Q: One aspartate on a target helix is met by side chains from both halves of a designed antibody Fv. The molecules are these, numbered sequentially along each chain.

The target, a SPOR domain-containing protein from Chromobacterium piscinae: MTKATDAAKDGRQAMPRAATNPAEDLRQAYSADYTGSPREIARDLADAIGWRFEERGAADNTAIVRIKSASQPALTVLQAIGDQFPYVLVVDAKTRTIALDYTRMIIGSPAAAKAPDKPPSQKYAMDGGIFAKRALATRVAAAYKTKGFDSQIQDVGRKFQVRIGPFLDDGAGERKVREALGPLRRLP

The starting Fv: VH: EVQLLESGGGLVQPGGSLRLSCAASGFTFSKYAMSWVRQAPGKGLELVSDIYPKSFNYATYYSDSVKDRFTISRDDSKNTLYLQMNSLRAEDTAVYYCTVYKSPSSGYWGQGTLVTVSS VL: DIQLTQSPSSLSASVGDRVTITCRASQSIDYNIYALLHWYQQKPGKAPKLLIYRASRLASGVPSRFSGSGSGTDFTLTISSLQPEDFATYYCQHIYTPGRTFGGGTKVEIK

Predicted complex (target, then binder):
């Protein structure tokens, strides 16, 4: 057997996702008997505890980890993956994100390295709602401002869309929005 | 098992040159950053230089004490790390260690090679 | 550059004693859930050996009497019951930025 998910959380009826906090999520049991890509097991574990998974930089598809867990806490398994991972495994409880960061080796990122030019970060906005009247969109935009978010109103046909942002596509903006406003849809 | 074997140390006069080598085995050499660390007699440890793998464009780091005099390089086809040391000074006298981290829990050091810079 | 200050520079203790060595960084070396400080043991005439990684995690094959703690700028290596084979010099090192500096070392002598 190359991989065990907690499908095996076995219908133990994990708590509803909305009711858990990050520390409870990281204490969830996770079982695996796996040799293979850190991507596959880290993604599976993130999904099992209801967290986001992402990869930063150019993935190293040759990395291999050996993980054997019998209902150990998710954090313990993440630490075991990180102990074998030649880059950095990031556990961000505030954003509920597990990330594999290939831009940093364990001895750090090269300070003087001329890495390949990073494409400019694309800016994006989050959907703050579409309204029939500009006055209502304006009030909604003002409400977002009081929570620390800039927004713009864009005409969409005969309606008015509130676009929260812009944000750089580095994860920080989406995390901040999710914490303050809940999950919102990205806009092009 | 990971093995790192330094060679090329010896006695040299100030202003001279030496080339150190580190033969590596027991791991996929080309995947990992490699480093030189030195220890002067009776003194502490000092990072000399790092070289990153091809995926990081073979980026390098040098401590200020050796910058412009030492050159780190690697030959991934021979699993060998090098340190070219030029314009040697008495303060470069040290045991030079080759090191690698395969992961946070897996750091390895060679036995070291002694470089003595003395008139 | 991040400076690491170890103390004491040396100490003498009896077998069975609890020994505490400190390492202070000139700035925080926390990174995500990690504190990027390593501890090494070096016996006379030998290469250093990784003892503790990421402040508190015990390297493979290291006896459980060794432990590490700390975060931010203040770190501690503890030997809970000193043994004769623990005569060595102990170094901290940060791996937070390039130029990964070492502390000045702490020599532990057994009475």
């Amino acid at each position: 057997m190359t991989k065990a998910t907690d499908a095996a959380k076995d219908g133990r009826q994990a708590m509803p996702r909305a009711a858990t906090n990050p520390a409870e999520d990281l204490r969830q049991a996770y079982s695996a008997d796996y040799t293979g890509s850190p991507r596959e097991i880290a993604r599976d574990l993130a999904d099992a505890i209801g967290w986001r998974f992402e990869e930063r930089g150019a993935a190293d598809n040759t990395a291999i980890v050996r993980i054997k867990s019998a209902s150990q806490p998710a954090l313990t398994v993440l630490q075991a993956i990180g102990d074998q991972f030649p880059y950095v495994l990031v556990v961000d409880a505030k954003t509920r994100t597990i990330a594999l960061d290939y831009t940093r080796m364990i001895i750090g990122s090269p300070a003087a390295a001329k890495a390949p030019d990073k494409p400019p970060s694309q800016k994006y906005a989050m959907d703050g709602g579409i309204f029939a009247k500009r006055a209502l969109a304006t009030r909604v935009a003002a409400a977002y401002k009081t929570k620390g978010f800039d927004s713009q109103i864009q005409d969409v046909g005969r309606k008015f869309q509130v676009r929260i942002g812009p944000f750089l596509d580095d994860g920080a903006g989406e995390r901040k929005v999710r914490e303050a406003l809940g999950p919102l849809r990205r806009l092009p | 098992e990971v093995q790192l074997l330094e060679s090329g140390g010896g006695l040299v006069q100030p202003g001279g040159s030496l080339r150190l080598s580190c033969a590596a085995s027991g791991f996929t050499f080309s995947k990992y950053a490699m480093s030189w660390v030195r220890q002067a007699p009776g003194k502490g440890l000092e990072l000399v230089s790092d070289i990153y793998p091809k995926s990081f464009n073979y980026a390098t780091y040098y401590s200020d004490s050796v910058k412009d005099r030492f050159t780190i390089s690697r030959d991934d086809s021979k699993n060998t790390l090098y340190l070219q040391m030029n314009s040697l000074r008495a303060e470069d006298t040290a045991v030079y260690y080759c090191t690698v981290y395969k992961s946070p829990s897996s750091g390895y050091w060679g036995q070291g090679t002694l470089v003595t810079v003395s008139s | 550059d991040i400076q690491l200050t170890q103390s004491p520079s040396s100490l003498s203790a009896s077998v069975g004693d609890r020994v505490t060595i400190t390492c202070r960084a000139s700035q925080s070396i926390d990174y995500n859930i990690y504190a990027l400080l390593h501890w090494y043991q070096q016996k006379p005439g030998k290469a250093p050996k990784l003892l503790i990684y990421r402040a508190s995690r015990l390297a493979s094959g290291v006896p459980s009497r060794f432990s590490g703690s700390g975060s931010g700028t203040d770190f501690t290596l503890t030997i809970s019951s000193l043994q004769p084979e623990d005569f060595a010099t102990y170094y901290c090192q940060h791996i937070y930025t390039p130029g990964r500096t070492f502390g000045g070392g702490t020599k532990v002598e057994i009475k």

How do they fit together?

A: All the structures and binding outcomes here come from computation, and none is a measurement. That aspartate, D83, meets VH S103, P104 and S105 and VL Y53 and R57. CDR-L1 lies along the target's V88 to V91 strand, while both chains surround its M105 to P110 loop. This Fv is the first template, the best design so far, on which replacements are made.

Q: What happens with VH S103Y, VH P104Q and VL N32M?

A: Predicted affinity decreases sharply. In the template, S103 and N32 hydrogen bond to the backbones of target D83 and V91, and P104 rests against D83 and I106. The new design cannot be placed reliably. Larger side chains may crowd these close approaches, but none can be blamed individually.

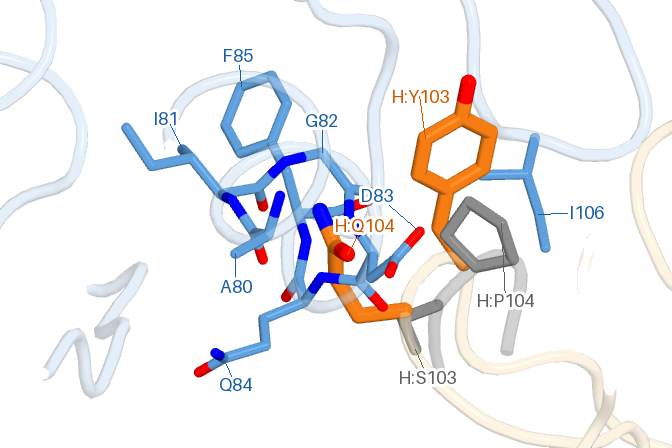
VH S103Y and P104Q overlaid on the earlier pose near target D83, Q84 and I106, with old side chains gray, new ones orange and target residues blue. Dashes in these pictures mark polar contacts in a single prediction; the text counts only contacts that most of the models share.

Q: What about VH K102V, VL R54Y and VL I95W?

A: The design ranks about level, so the template stays. Positions 102 and 54 only graze the target before and after. W95 packs against target I106 and I107, which I95 merely brushes, but VL Y34 loses its hydrogen bond to the L89 backbone. Gain and loss may cancel.

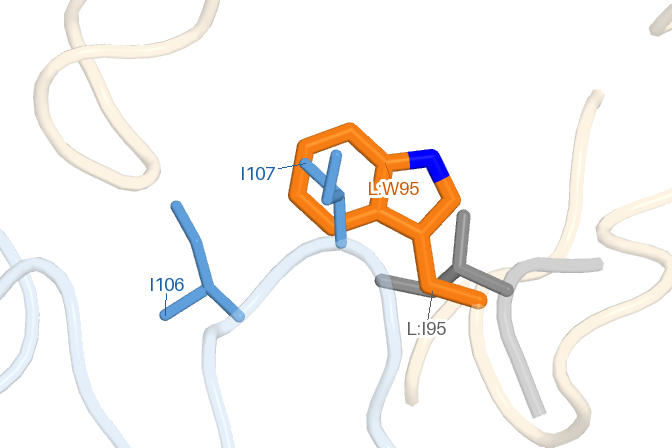
VL I95W beside target I106 and I107.

Q: And VL N32S, Y34V and R57Q?

A: Together they are expected to hurt. S32 keeps the hydrogen bond to target V91 but not the packing on V90 and V91. V34 has no hydroxyl for the L89 backbone, and neutral Q57 gives up the salt bridge to D83. New contacts elsewhere apparently fail to compensate.

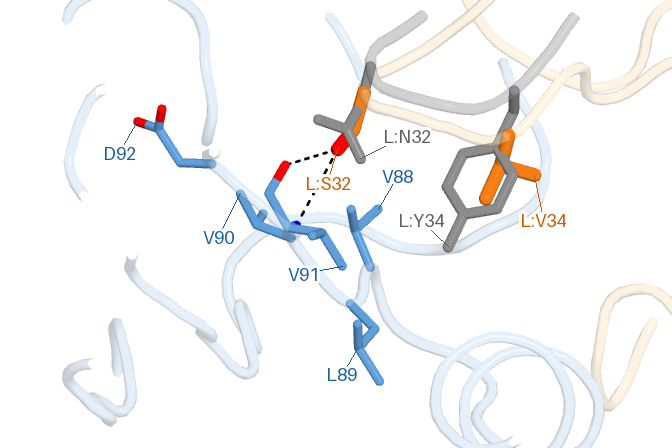
VL N32S and Y34V along target V88 to D92.

Q: How do VH P53W, N57M and A59G fare?

A: This design is predicted to bind much worse. These CDR-H2 positions start with little or no contact. W53 now reaches target Y87 and M105, and M57 reaches E174 and R186, while G59 stays marginal. However, VH D50 and Y52 come off I107, suggesting that the peripheral contacts cost central ones.

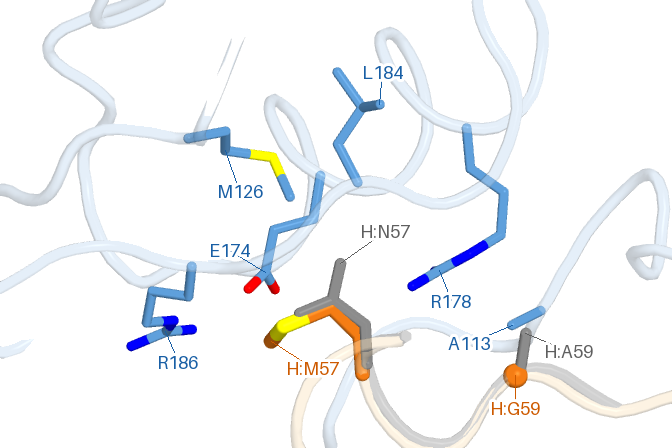
VH N57M and A59G near target A113, E174 and R186, with the old binder overlaid on the new pose.

Q: Take VH Y52F with VL Y31E and Y34F.

A: The design ranks lower, and its pose differs. Without hydroxyls, F52 and F34 lose the backbone hydrogen bonds to target G108 and L89, although F34 packs broadly between L78 and V91. E31 trades the tyrosine's packing on V88 and R104 for V90 and a backbone bond to V91. It also sits near target D92, where like charges may repel.

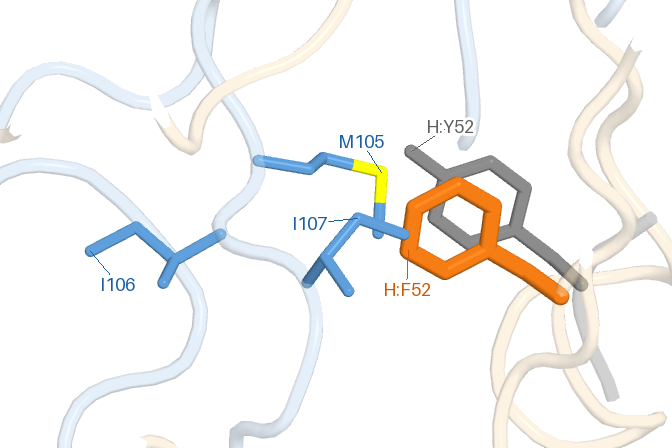
VH Y52F by target M105, I106 and I107, with the old binder overlaid on the new pose.

Q: What do VL Y31V and I95F do?

A: Predicted affinity decreases. The short V31 loses hold of target V88 and R104. F95 turns a glancing contact into packing on I107, but VH D50 and Y52 leave that residue, and VH Y101 leaves I106. The two replacements' effects cannot be separated.

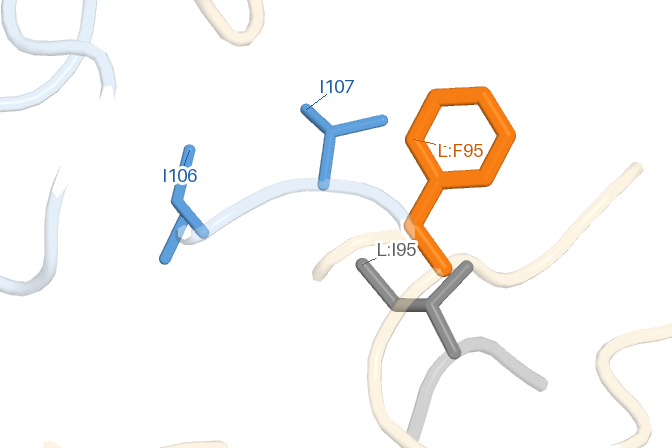
VL I95F next to target I106 and I107.

Q: Suppose VL Y34V is paired with VL Y96H.

A: The pair is expected to hurt. V34 again loses the bond to target L89, and H96 only skims R104 and G108, where Y96 has no lasting contact. The VH packing on I106 and I107 thins, while new contacts form at S109 and P110, seemingly a poor exchange.

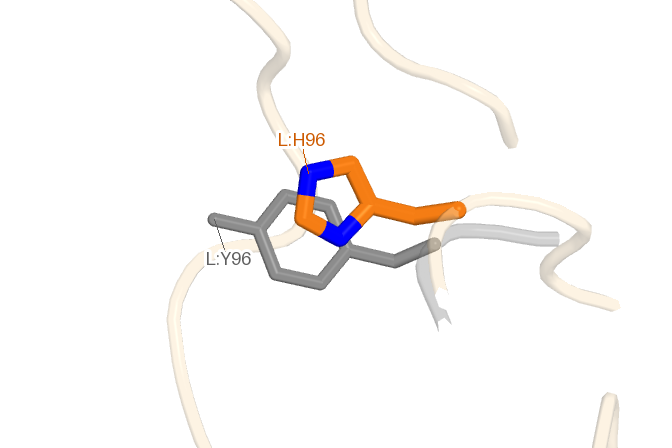
VL Y96H, with the old binder overlaid on the new pose and no target residue near enough to draw.

Q: What comes of VH P53W with VL Y96W and R100A?

A: The design ranks far lower, with no dependable pose. P53 and Y96 have no stable target contact in the template, whereas R100 lies against I107. Adding bulky rings while removing that support may disrupt the fit, though no new contacts are available to check this.

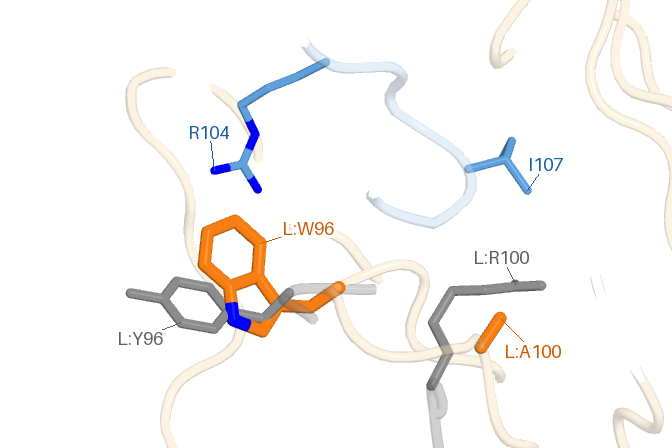
VL Y96W and R100A with target R104 and I107.

Q: How about VH D50E, VL R54K and VL I95V?

A: The result is predicted to bind worse. K54 forms a salt bridge with target D83 that R54 lacks. But E50 only brushes I107, where D50 packs, and V95 remains marginal. VH Y52 and Y101 also lose packing on I107 and I106, which may outweigh the new charge pair.

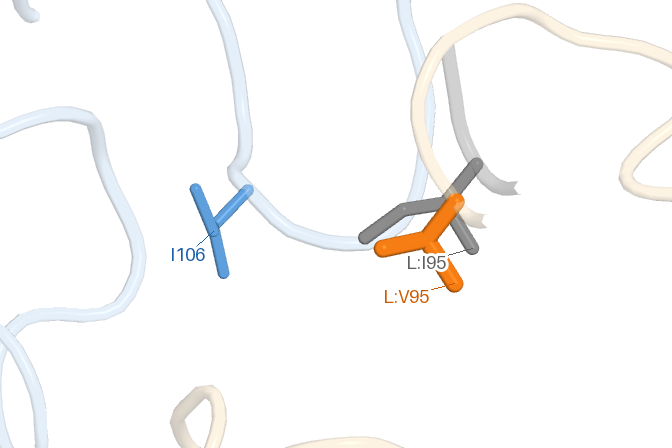
VL I95V near target I106.

Q: And VH Y52L, P53G and S105E?

A: Predicted affinity decreases and the pose shifts. L52 keeps only target M105 from the tyrosine's contacts, and G53, like the proline, makes no steady contact. E105 loses the serine's hydrogen bond to the D83 backbone, and VH S103 loses its own. A carboxylate is plausibly a poor neighbour for that aspartate.

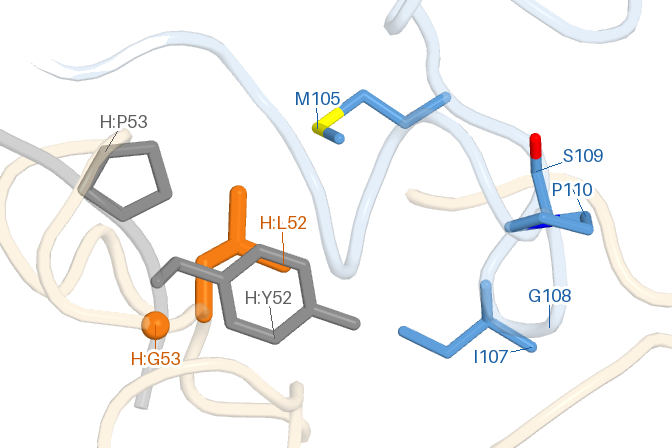
VH Y52L and P53G beside target M105 and I107 to P110.

Q: What follows from VH Y52E, VH A59L and VL I95F?

A: This design ranks higher and becomes the template. F95 packs on target I107, VH S105 gains packing on D83, and VL I33 gains a backbone hydrogen bond to Q79. Yet E52 only grazes the loop that the tyrosine holds, and L59 loses the alanine's faint contacts. An aromatic ring suits an isoleucine, but F95 also appears in a lower-ranked design, so the contacts explain the gain only partly.

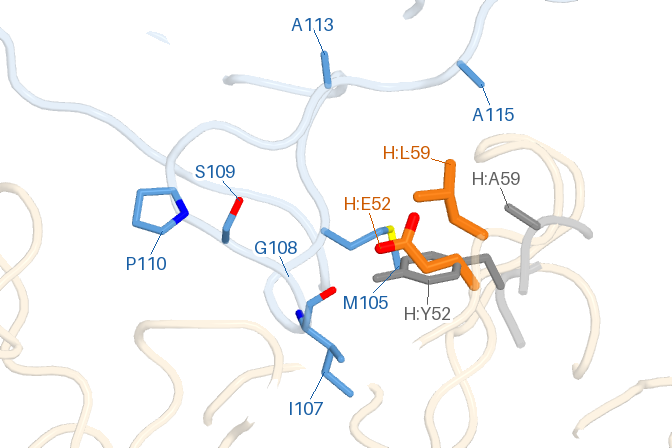
VH Y52E and A59L near target M105, I107 to P110 and A113.

Q: On that template, what do VH S103T and VL Y34S do?

A: They are expected to hurt badly, and the pose changes. S103 bonds to the target's D83 backbone and packs on Q84 and F85, whereas T103 ends up grazing the target's Y34 and E40. VL S34 loses the bond to L89. Keeping hydroxyls is apparently insufficient when shape and reach change.

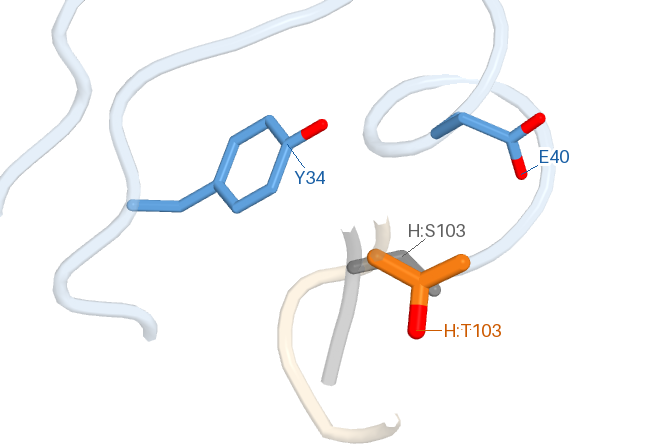
VH S103T near the target's Y34 and E40, with the old binder overlaid on the new pose.

Q: What about VH A33F and P104L?

A: Predicted affinity increases, making this the template. F33 extends the alanine's contact with target I107 to G108. L104 keeps I106, adds I107 and replaces packing on D83 with a backbone-to-backbone hydrogen bond, plausibly using the amide hydrogen that proline lacks. The pose shifts: VL D30 pairs with target K118, while some contacts at L75, G82 and I107 go. Either replacement, or both, may be responsible.

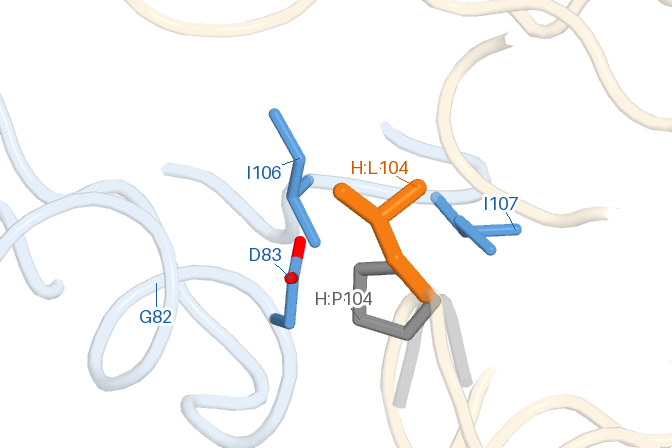
VH P104L by target G82, D83, I106 and I107, with the old binder overlaid on the new pose.

Q: And VH E52Y, VH L59A and VL R57Q?

A: The design is predicted to bind better and takes over as template. The restored Y52 packs on target M105, replacing the glutamate's bond to the S109 backbone. Position 59 has no steady contact either way. R57 only brushes D83 by now, as does Q57, so this replacement probably sacrifices little. VL Y31 and P98 gain contacts at P110 and S109, which may contribute, although VH K31 loses a salt bridge to target D60.

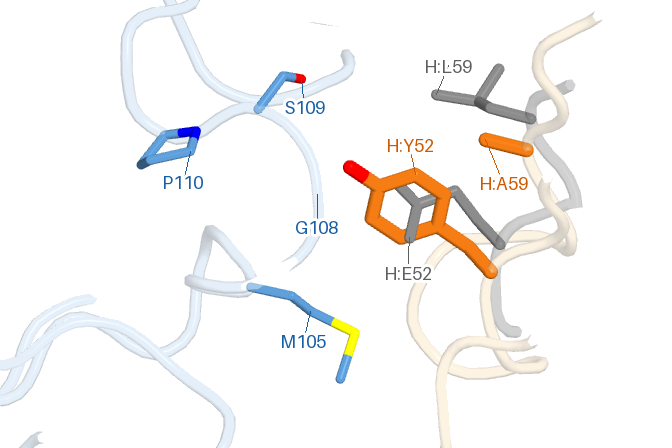
VH E52Y and L59A near target M105 and G108 to P110.

Q: Which design is best overall?

A: That one, which ranks far higher than the start and has a confidently modelled interface. It carries VH A33F and P104L with VL R57Q and I95F.

Its sequence is: VH: EVQLLESGGGLVQPGGSLRLSCAASGFTFSKYFMSWVRQAPGKGLELVSDIYPKSFNYATYYSDSVKDRFTISRDDSKNTLYLQMNSLRAEDTAVYYCTVYKSLSSGYWGQGTLVTVSS VL: DIQLTQSPSSLSASVGDRVTITCRASQSIDYNIYALLHWYQQKPGKAPKLLIYRASQLASGVPSRFSGSGSGTDFTLTISSLQPEDFATYYCQHFYTPGRTFGGGTKVEIK

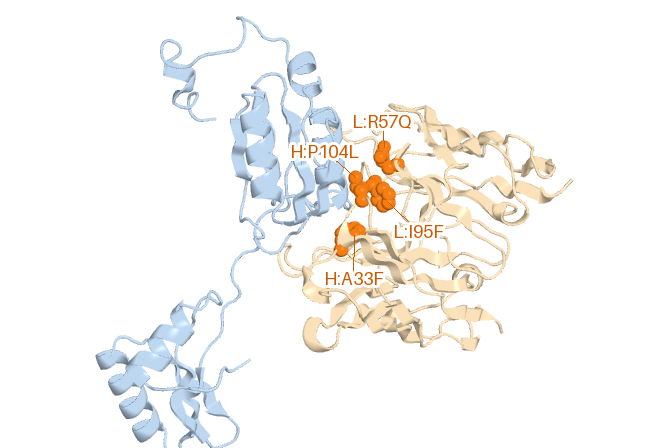
The final complex, with the target pale blue, the binder pale orange and side chains that differ from the start as orange spheres.

Q: What does this target want from a binder?

A: The predictions favor hydrophobic cover on its M105 to I107 stretch: aromatic VH F33, VH Y101 and VL F95 on I107, VH L104 and VL L36 on I106, and VH Y52 and F56 on M105. They favor small serines at VH 103 and 105 bonding to the D83 backbone, with VL R54 supplying a salt bridge. In CDR-L1, they favor N32 and Y34 bonding to the V91 and L89 backbones, and Y31 reaching R104 and P110.

Every design that replaces VL Y31, N32 or Y34, replaces VH S103 or S105, or puts tryptophan at VH 53 ranks lower. Since replacements always come in groups, these are patterns rather than isolated effects. The predictions favor avoiding those changes, along with contacts gained at the expense of packing on target I106 and I107.